Substitutions in an antibody Fv against a Sel1 repeat protein

The binder covers a mostly helical surface toward the C-terminal end of a Sel1 repeat family protein from Plectus sambesii. A nonpolar strip runs along the last helix, bordered by polar and charged side chains and followed by a short tail. All structures and changes in binding described here are computed, not measured.

Target sequence: MYGMGKGVPQSDEEAVKWSRKAAEQGYAEAQFIMGMMYQEGKGVPQSDEEAVKWYKKAAGQGLAEAQANLGVMYQNGQGVPRSDEEAVKWYKKAAGQGLAEAQAYLALINMEKPGDQ

Starting Fv: VH: QVHLVQSGSELKKPGASVKVSCKASGYSITNMLFKWVRQAPGQGLEWMGWIYLKYSLLAYAQGFTGRFVFSLDTSVDTAFLEISSLKTEDTGIYYCATSYRVSDSSSGSSSKSVEVWGRGTLVTVSS VL: QSVLTQPPSASGTPGQSVNISCSGSSSIIRSLYIYWYQQLPGTAPKLLIYRDGERPSGVPDRFSGSKSDTSASLAISGLRSEDEADYYCATIEYRKLRELFGGGTKLTVL

Co-folded model of the target and the binder:
């Protein structure tokens, strides 16, 4: 029943099993999916700390979406100590790859005072 | 401390245009995030969009993507909202606001948020 | 209707405490910063709480913010007649490049 079913996974737990295997082999997209599954508690017990571990792996491989999500985790202090400085660092990496949401995140975190340079 | 001065009330007929100004005297608006917010009579706050020159951010809320245009004039440090083809449902108060962060050594935090709003511009559209 | 849901009204007497709720999905409330605005009659909104529970300079500590997975709360202790205002929760939905306001809560101080 589980595993190789064509089309749709039978459950969140089955989706996690397949994604974990690919993530452990170093596939950045699968590492990002594992991060999201832990963040939402889909197929695994919810854990911001585990989500951050997986996002760091995908972000370290240059996946822009993972870099943006890791930035949000730092901005909110989810699974890591809150740090707007770390959030900006990761948003800059994702925005540098053309991820529009990361450019907006940089604008909206707004670390500058008018006229300060 | 940023201060935003908005233009005065406007009375218009349907089909006309209006341009609301929001002046930030003494500060470069290049490094300022502006937002525009509408409040219809007796209603809540409605986000219209953002403009932020430094980051090339120009975003309009759904429902504000046609007749509403944000612009900046850095020579007079003023943000503008232009509304064309005015309709009676455009009646309301239009606010500009900006936000930024400052260091606050007294709090022990790395920074604090500051948000400044203009007083609003009443636009009345009636036949 | 609104992505952020607030009760339309609340009330209290001077010296009491009141809580104003702001409900939404966990993907919004847990994952995004919640902001609170005060709008006194006939005036522009004022930022009251940012980043779930931080206060701008000049906002007294009798205003506080907190949240759980699906609800944020603005607590006002030691109510005063000047607290009679409309209160809005708000958030920024980064993935959709939009800001959201709750429908607002009219606080009456009796």

The prefixes H: and L: mark the binder's heavy and light chains, each numbered sequentially, and unprefixed residues belong to the target. Each variant is made from the baseline, the best design so far, and compared with it.

1. H:Y55F/H:S99T alters a CDR-H2 tyrosine resting on L106 and A107 and a CDR-H3 serine with no steady contact. With both in place, the binder is predicted to bind worse. The phenylalanine keeps the same partners and the threonine reaches M111, but the pose shifts, drawing H:V2, H:Y27 and H:M32 off P114. Neither substitution can be blamed alone.

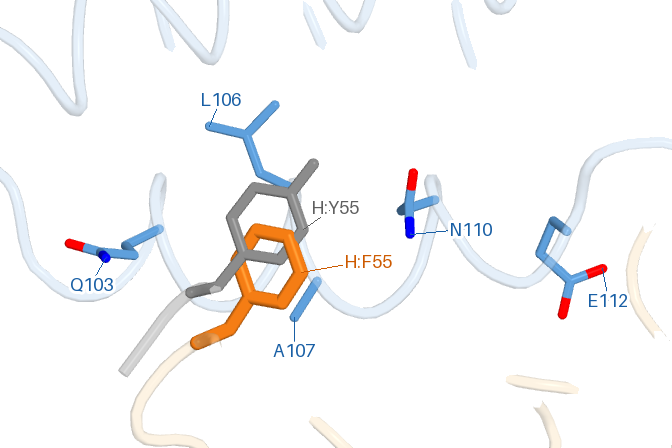
H:Y55F near Q103, L106, A107, N110 and E112, with the old side chain gray, the new one orange and target residues blue. Here and below, any dashes link polar atoms that lie close in one sampled model; some don't hold up in repeat predictions, and the text doesn't count them.

2. L:Y94R replaces a CDR-L3 ring that lies against Y105 and L108. Predicted binding falls relative to the baseline. No reliable pose emerges, but a flexible, charged side chain is probably a poor match for these largely nonpolar partners.

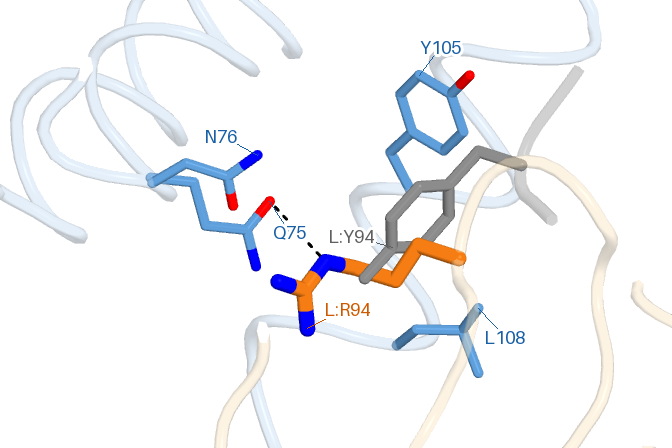
L:Y94R with Q75, N76, Y105 and L108.

3. H:Y55T puts a small, branched residue in place of the ring on L106 and A107. This binder is expected to bind far less avidly. Its placement is uncertain, though threonine is likely too short to cover that part of the helix.

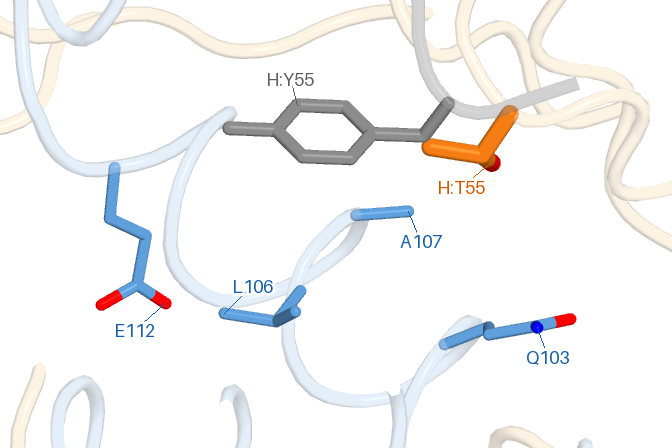
H:Y55T with Q103, L106, A107 and E112.

4. H:Y27R/H:Y100H changes a CDR-H1 tyrosine touching P114 and a CDR-H3 tyrosine touching K113 and P114. The variant is predicted to associate much less readily, and it has no dependable pose. Losing ring packing on proline, or bringing arginine toward K113, could contribute.

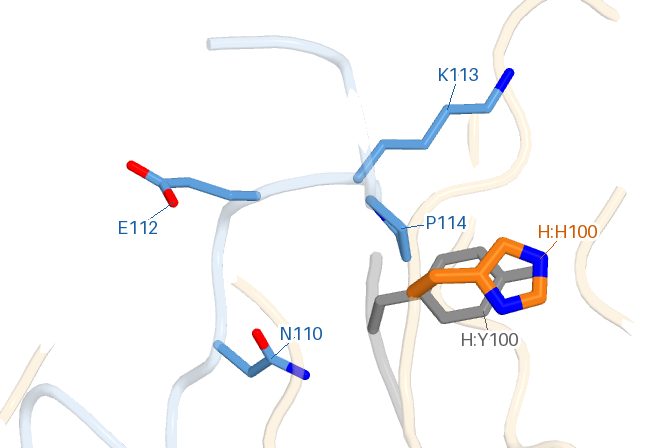
H:Y100H with N110, E112, K113 and P114, the variant laid onto the baseline's pose.

5. H:Y52L exchanges the CDR-H2 ring over A107 for an aliphatic side chain. The substitution is predicted to weaken binding. The model cannot place this variant with confidence, but a flat ring may cover the small alanine better than leucine does.

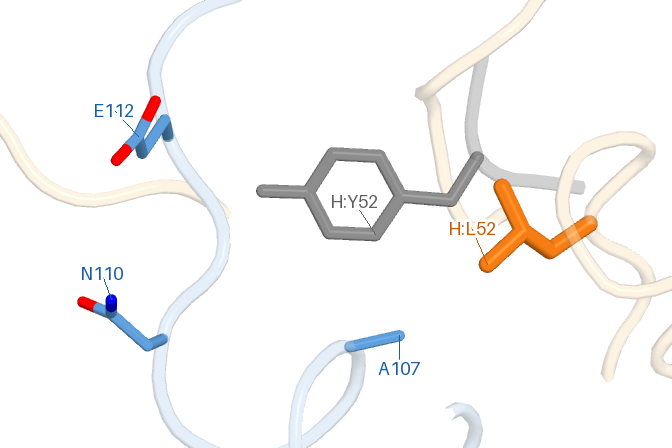
H:Y52L with A107, N110 and E112.

6. L:Y33R replaces a CDR-L1 tyrosine that hydrogen-bonds to the Q75 backbone and leans on R82. With it in place, modelled binding improves, and the variant becomes the baseline. The arginine forms salt bridges with D84 and E112, which apparently outweigh its closeness to the like-charged R82. The pose shifts: H:V2, H:Y27 and H:M32 leave P114, while H:R101 and H:S113 bond to the backbone of N110 and M111, respectively. Variant 1 makes these same exchanges, so they alone are unlikely to explain the gain.

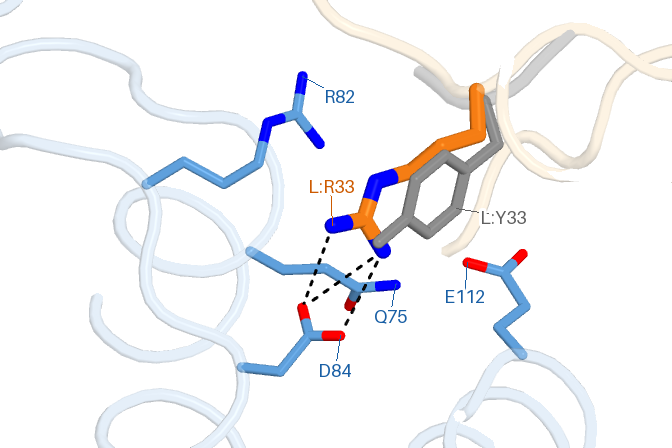
L:Y33R with Q75, R82, D84 and E112, the earlier binder laid onto the variant's pose.

7. H:R101S/L:Y94F alters two CDR3 residues. H:R101 bonds to the N110 backbone and rests on M111, while L:Y94 lies among Q75, Y105, L108, I109 and E112 and hydrogen-bonds to several of them. Computed binding goes down. The phenylalanine keeps the packing without the hydrogen bonds, the serine touches only P114, and H:Y52 and H:S113 lose their packing on M111. Either substitution could be responsible.

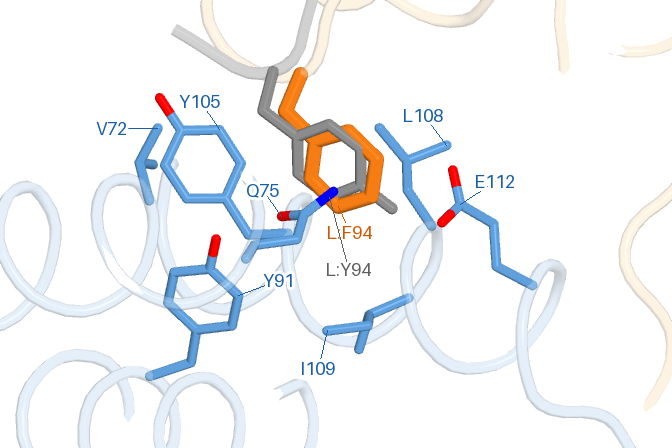
L:Y94F with V72, Q75, Y91, Y105, L108, I109 and E112.

8. H:S113N enlarges a CDR-H3 serine that sits against M111 and bonds to its backbone. The binder is expected to bind less avidly. Asparagine keeps both interactions, but H:Y52 and H:R101 lose their packing on M111, suggesting that the extra bulk disturbs its neighbors.

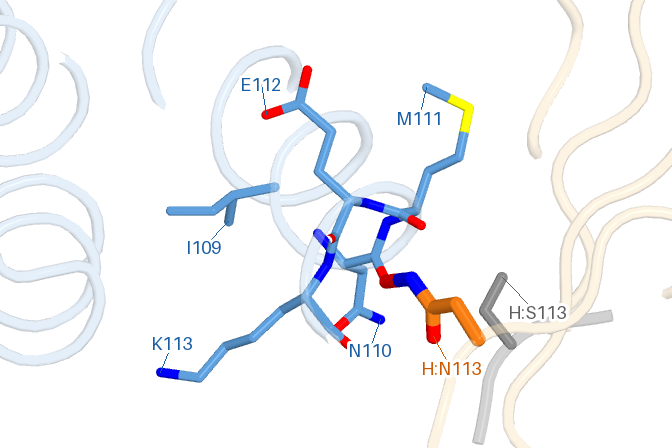
H:S113N with I109, N110, M111, E112 and K113.

9. L:I92M changes a CDR-L3 isoleucine that only grazes L108 and E112. The variant is predicted to associate less readily. Methionine does settle against E112, and the contacts offer no clear explanation.

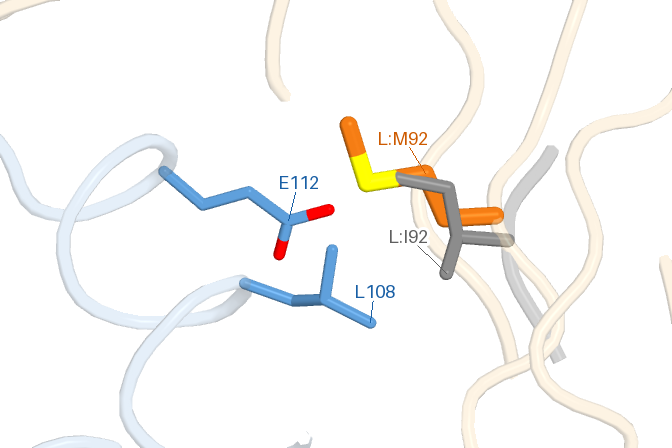
L:I92M with L108 and E112.

10. L:R30Y replaces a CDR-L1 arginine that, in the current pose, just brushes R82. The substitution is predicted to strengthen binding and is carried forward. Tyrosine makes only slight contact with D48 and R82. Elsewhere L:R95 gains a hold on N69, and L:S31 loses a hydrogen bond to Q78. Removing a positive charge near R82 is a plausible source of the benefit.

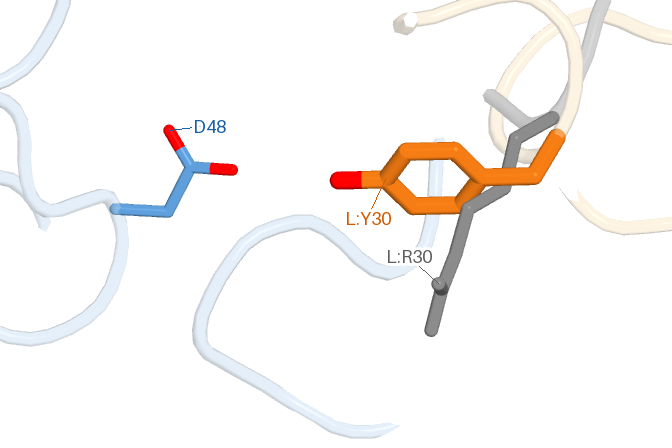
L:R30Y with D48.

11. L:S31Y enlarges the next residue, which touches N76 and Q78 and bonds to R82 through its own backbone. With this substitution, predicted binding stays about the same, so the baseline stands. Tyrosine keeps the Q78 contact and the backbone bond but gives up N76, and its ring finds no new partner.

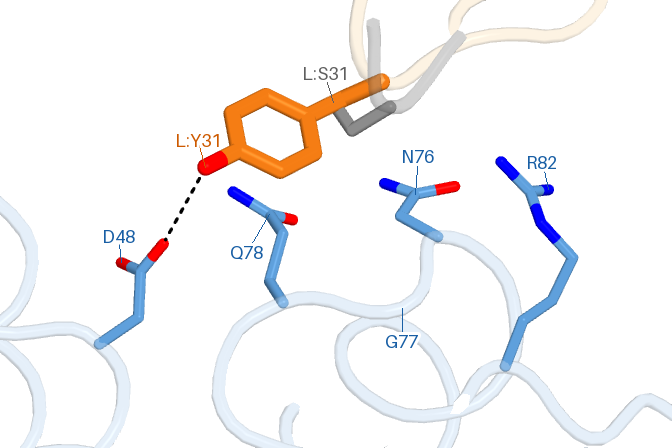
L:S31Y with D48, N76, G77, Q78 and R82.

12. H:S56P/L:R95F changes a CDR-H2 serine with no steady contact and a CDR-L3 arginine that bonds to Q39 and the N69 backbone and lies on N69 and V72. Modelled binding rises, and both substitutions enter the baseline. Phenylalanine spreads across Q39, N69, V72 and M73, while proline lightly touches Q103 and A104. H:L33, H:L57 and L:Y94 gain packing on A107, L108 and V72, respectively. Broader nonpolar contact probably repays the lost hydrogen bonds, though the credit cannot be divided between the substitutions.

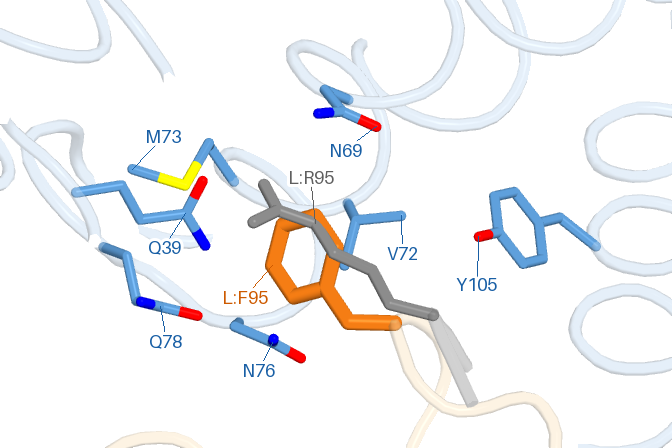
L:R95F with Q39, N69, V72, M73, N76, Q78 and Y105.

13. H:S109N alters a CDR-H3 serine in glancing contact with D116. The binder is expected to bind about as avidly as the baseline, which is retained. Asparagine makes no steady contact, consistent with a peripheral position.

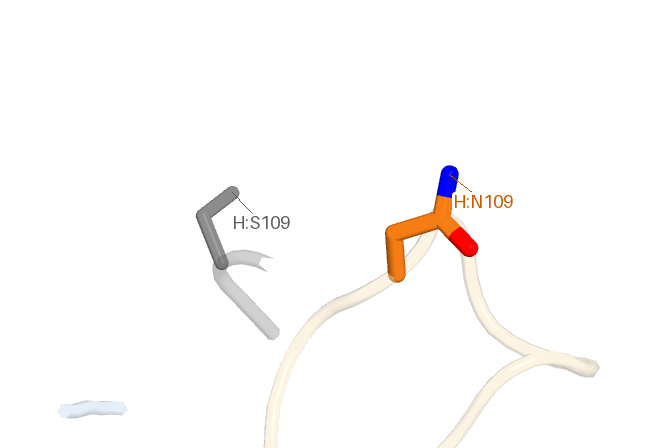
H:S109N, the earlier binder laid onto the variant's pose, with no target residue near enough to draw.

14. H:S99G/L:R51Y changes a serine that now rests on M111 and a CDR-L2 arginine that pairs with D84, bonds to the E112 backbone and lies along E112 to P114. The variant is predicted to associate far less readily. Tyrosine finds no steady partner, and glycine scarcely reaches M111. The pose shifts, restoring the starting heavy-chain contacts with P114 and loosening those around M111. The lost salt bridge is a likely cause, but its effect is not isolated.

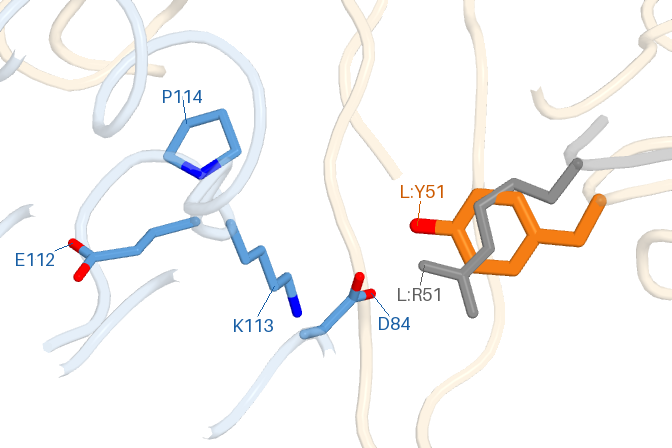
L:R51Y with D84, E112, K113 and P114.

15. H:Y100D replaces a ring that by now only skims M111. The substitution is predicted to weaken binding. Aspartate has no steady contact, and H:Y52, H:S99 and H:R101 all lose their packing on M111. The tyrosine may help indirectly, by supporting the shape of CDR-H3.

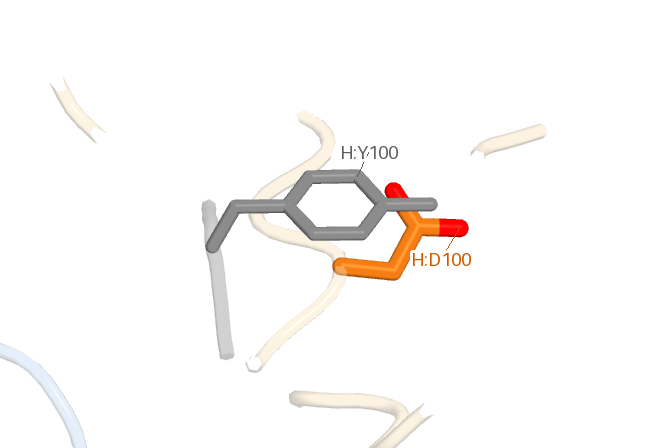
H:Y100D, the earlier binder laid onto the variant's pose, with no target residue near enough to draw.

16. L:Y30G removes a side chain that makes only faint contact with R82. With glycine in place, computed binding is essentially unchanged, and the baseline keeps tyrosine. The faint contact persists. This suggests that variant 10 gains from losing the arginine rather than from acquiring a ring.

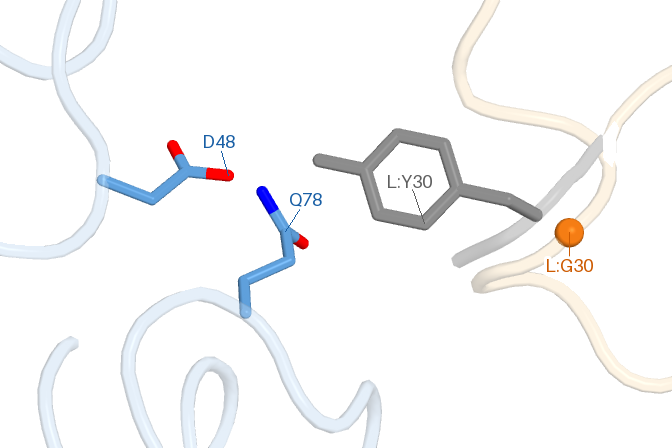
L:Y30G with D48 and Q78.

17. L:S31T/L:Y94F alters the serine against N76 and Q78 and the tyrosine whose hydrogen-bond partners include Q75, E112 and the I109 backbone. Predicted binding drops. Threonine keeps the serine's contacts, whereas phenylalanine loses those bonds and its packing on E112, and H:L33 leaves A107. Together with variant 7, this points to the hydroxyl of L:Y94, although L:Y94F is never tested alone.

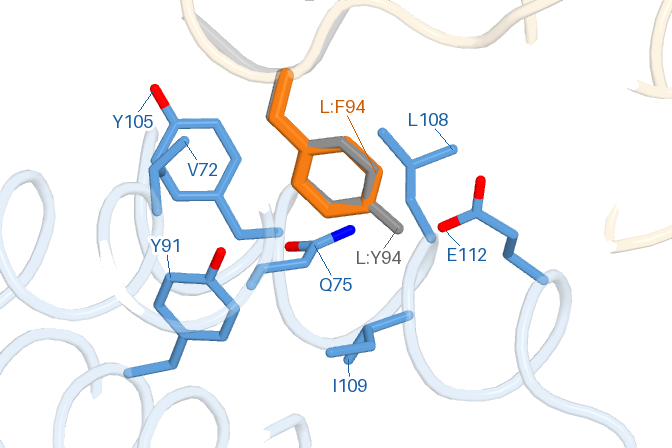
L:Y94F with V72, Q75, Y91, Y105, L108, I109 and E112.

The best design overall is variant 12, which carries H:S56P/L:R30Y/L:Y33R/L:R95F. It is predicted to bind far better than the starting Fv, and its interface is modelled with confidence.

Final Fv: VH: QVHLVQSGSELKKPGASVKVSCKASGYSITNMLFKWVRQAPGQGLEWMGWIYLKYPLLAYAQGFTGRFVFSLDTSVDTAFLEISSLKTEDTGIYYCATSYRVSDSSSGSSSKSVEVWGRGTLVTVSS VL: QSVLTQPPSASGTPGQSVNISCSGSSSIIYSLRIYWYQQLPGTAPKLLIYRDGERPSGVPDRFSGSKSDTSASLAISGLRSEDEADYYCATIEYFKLRELFGGGTKLTVL

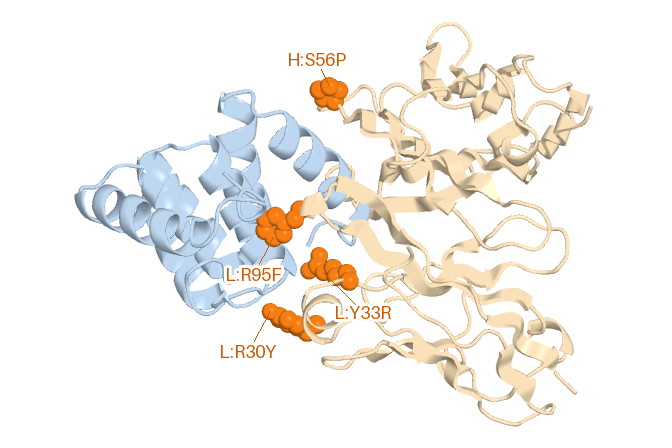
The whole final complex, with the target pale blue, the binder pale orange and side chains that differ from the start as orange spheres.

On this target, the predictions favor broad nonpolar cover of the last helix, with aromatic rings at H:52 and H:55 over A107 and L106 and with H:W50 and H:L57 against L108. L:Y94 appears to suit its site by combining a ring for Y105, L108 and I109 with a hydroxyl for Q75 and E112. Phenylalanine at L:95, seen only alongside proline at H:56, extends the cover to V72 and M73.

The predictions also favor arginines at L:33 and L:51 facing D84, and an intact cluster around M111, with H:R101 and a small H:S113 bonding to the target's backbone and H:Y100 in support. They disfavor arginine at L:30 or L:94, methionine at L:92, smaller nonaromatic replacements for the CDR-H2 tyrosines, and changes that pull side chains off M111. Added bulk at L:31 or H:109 brings no predicted gain.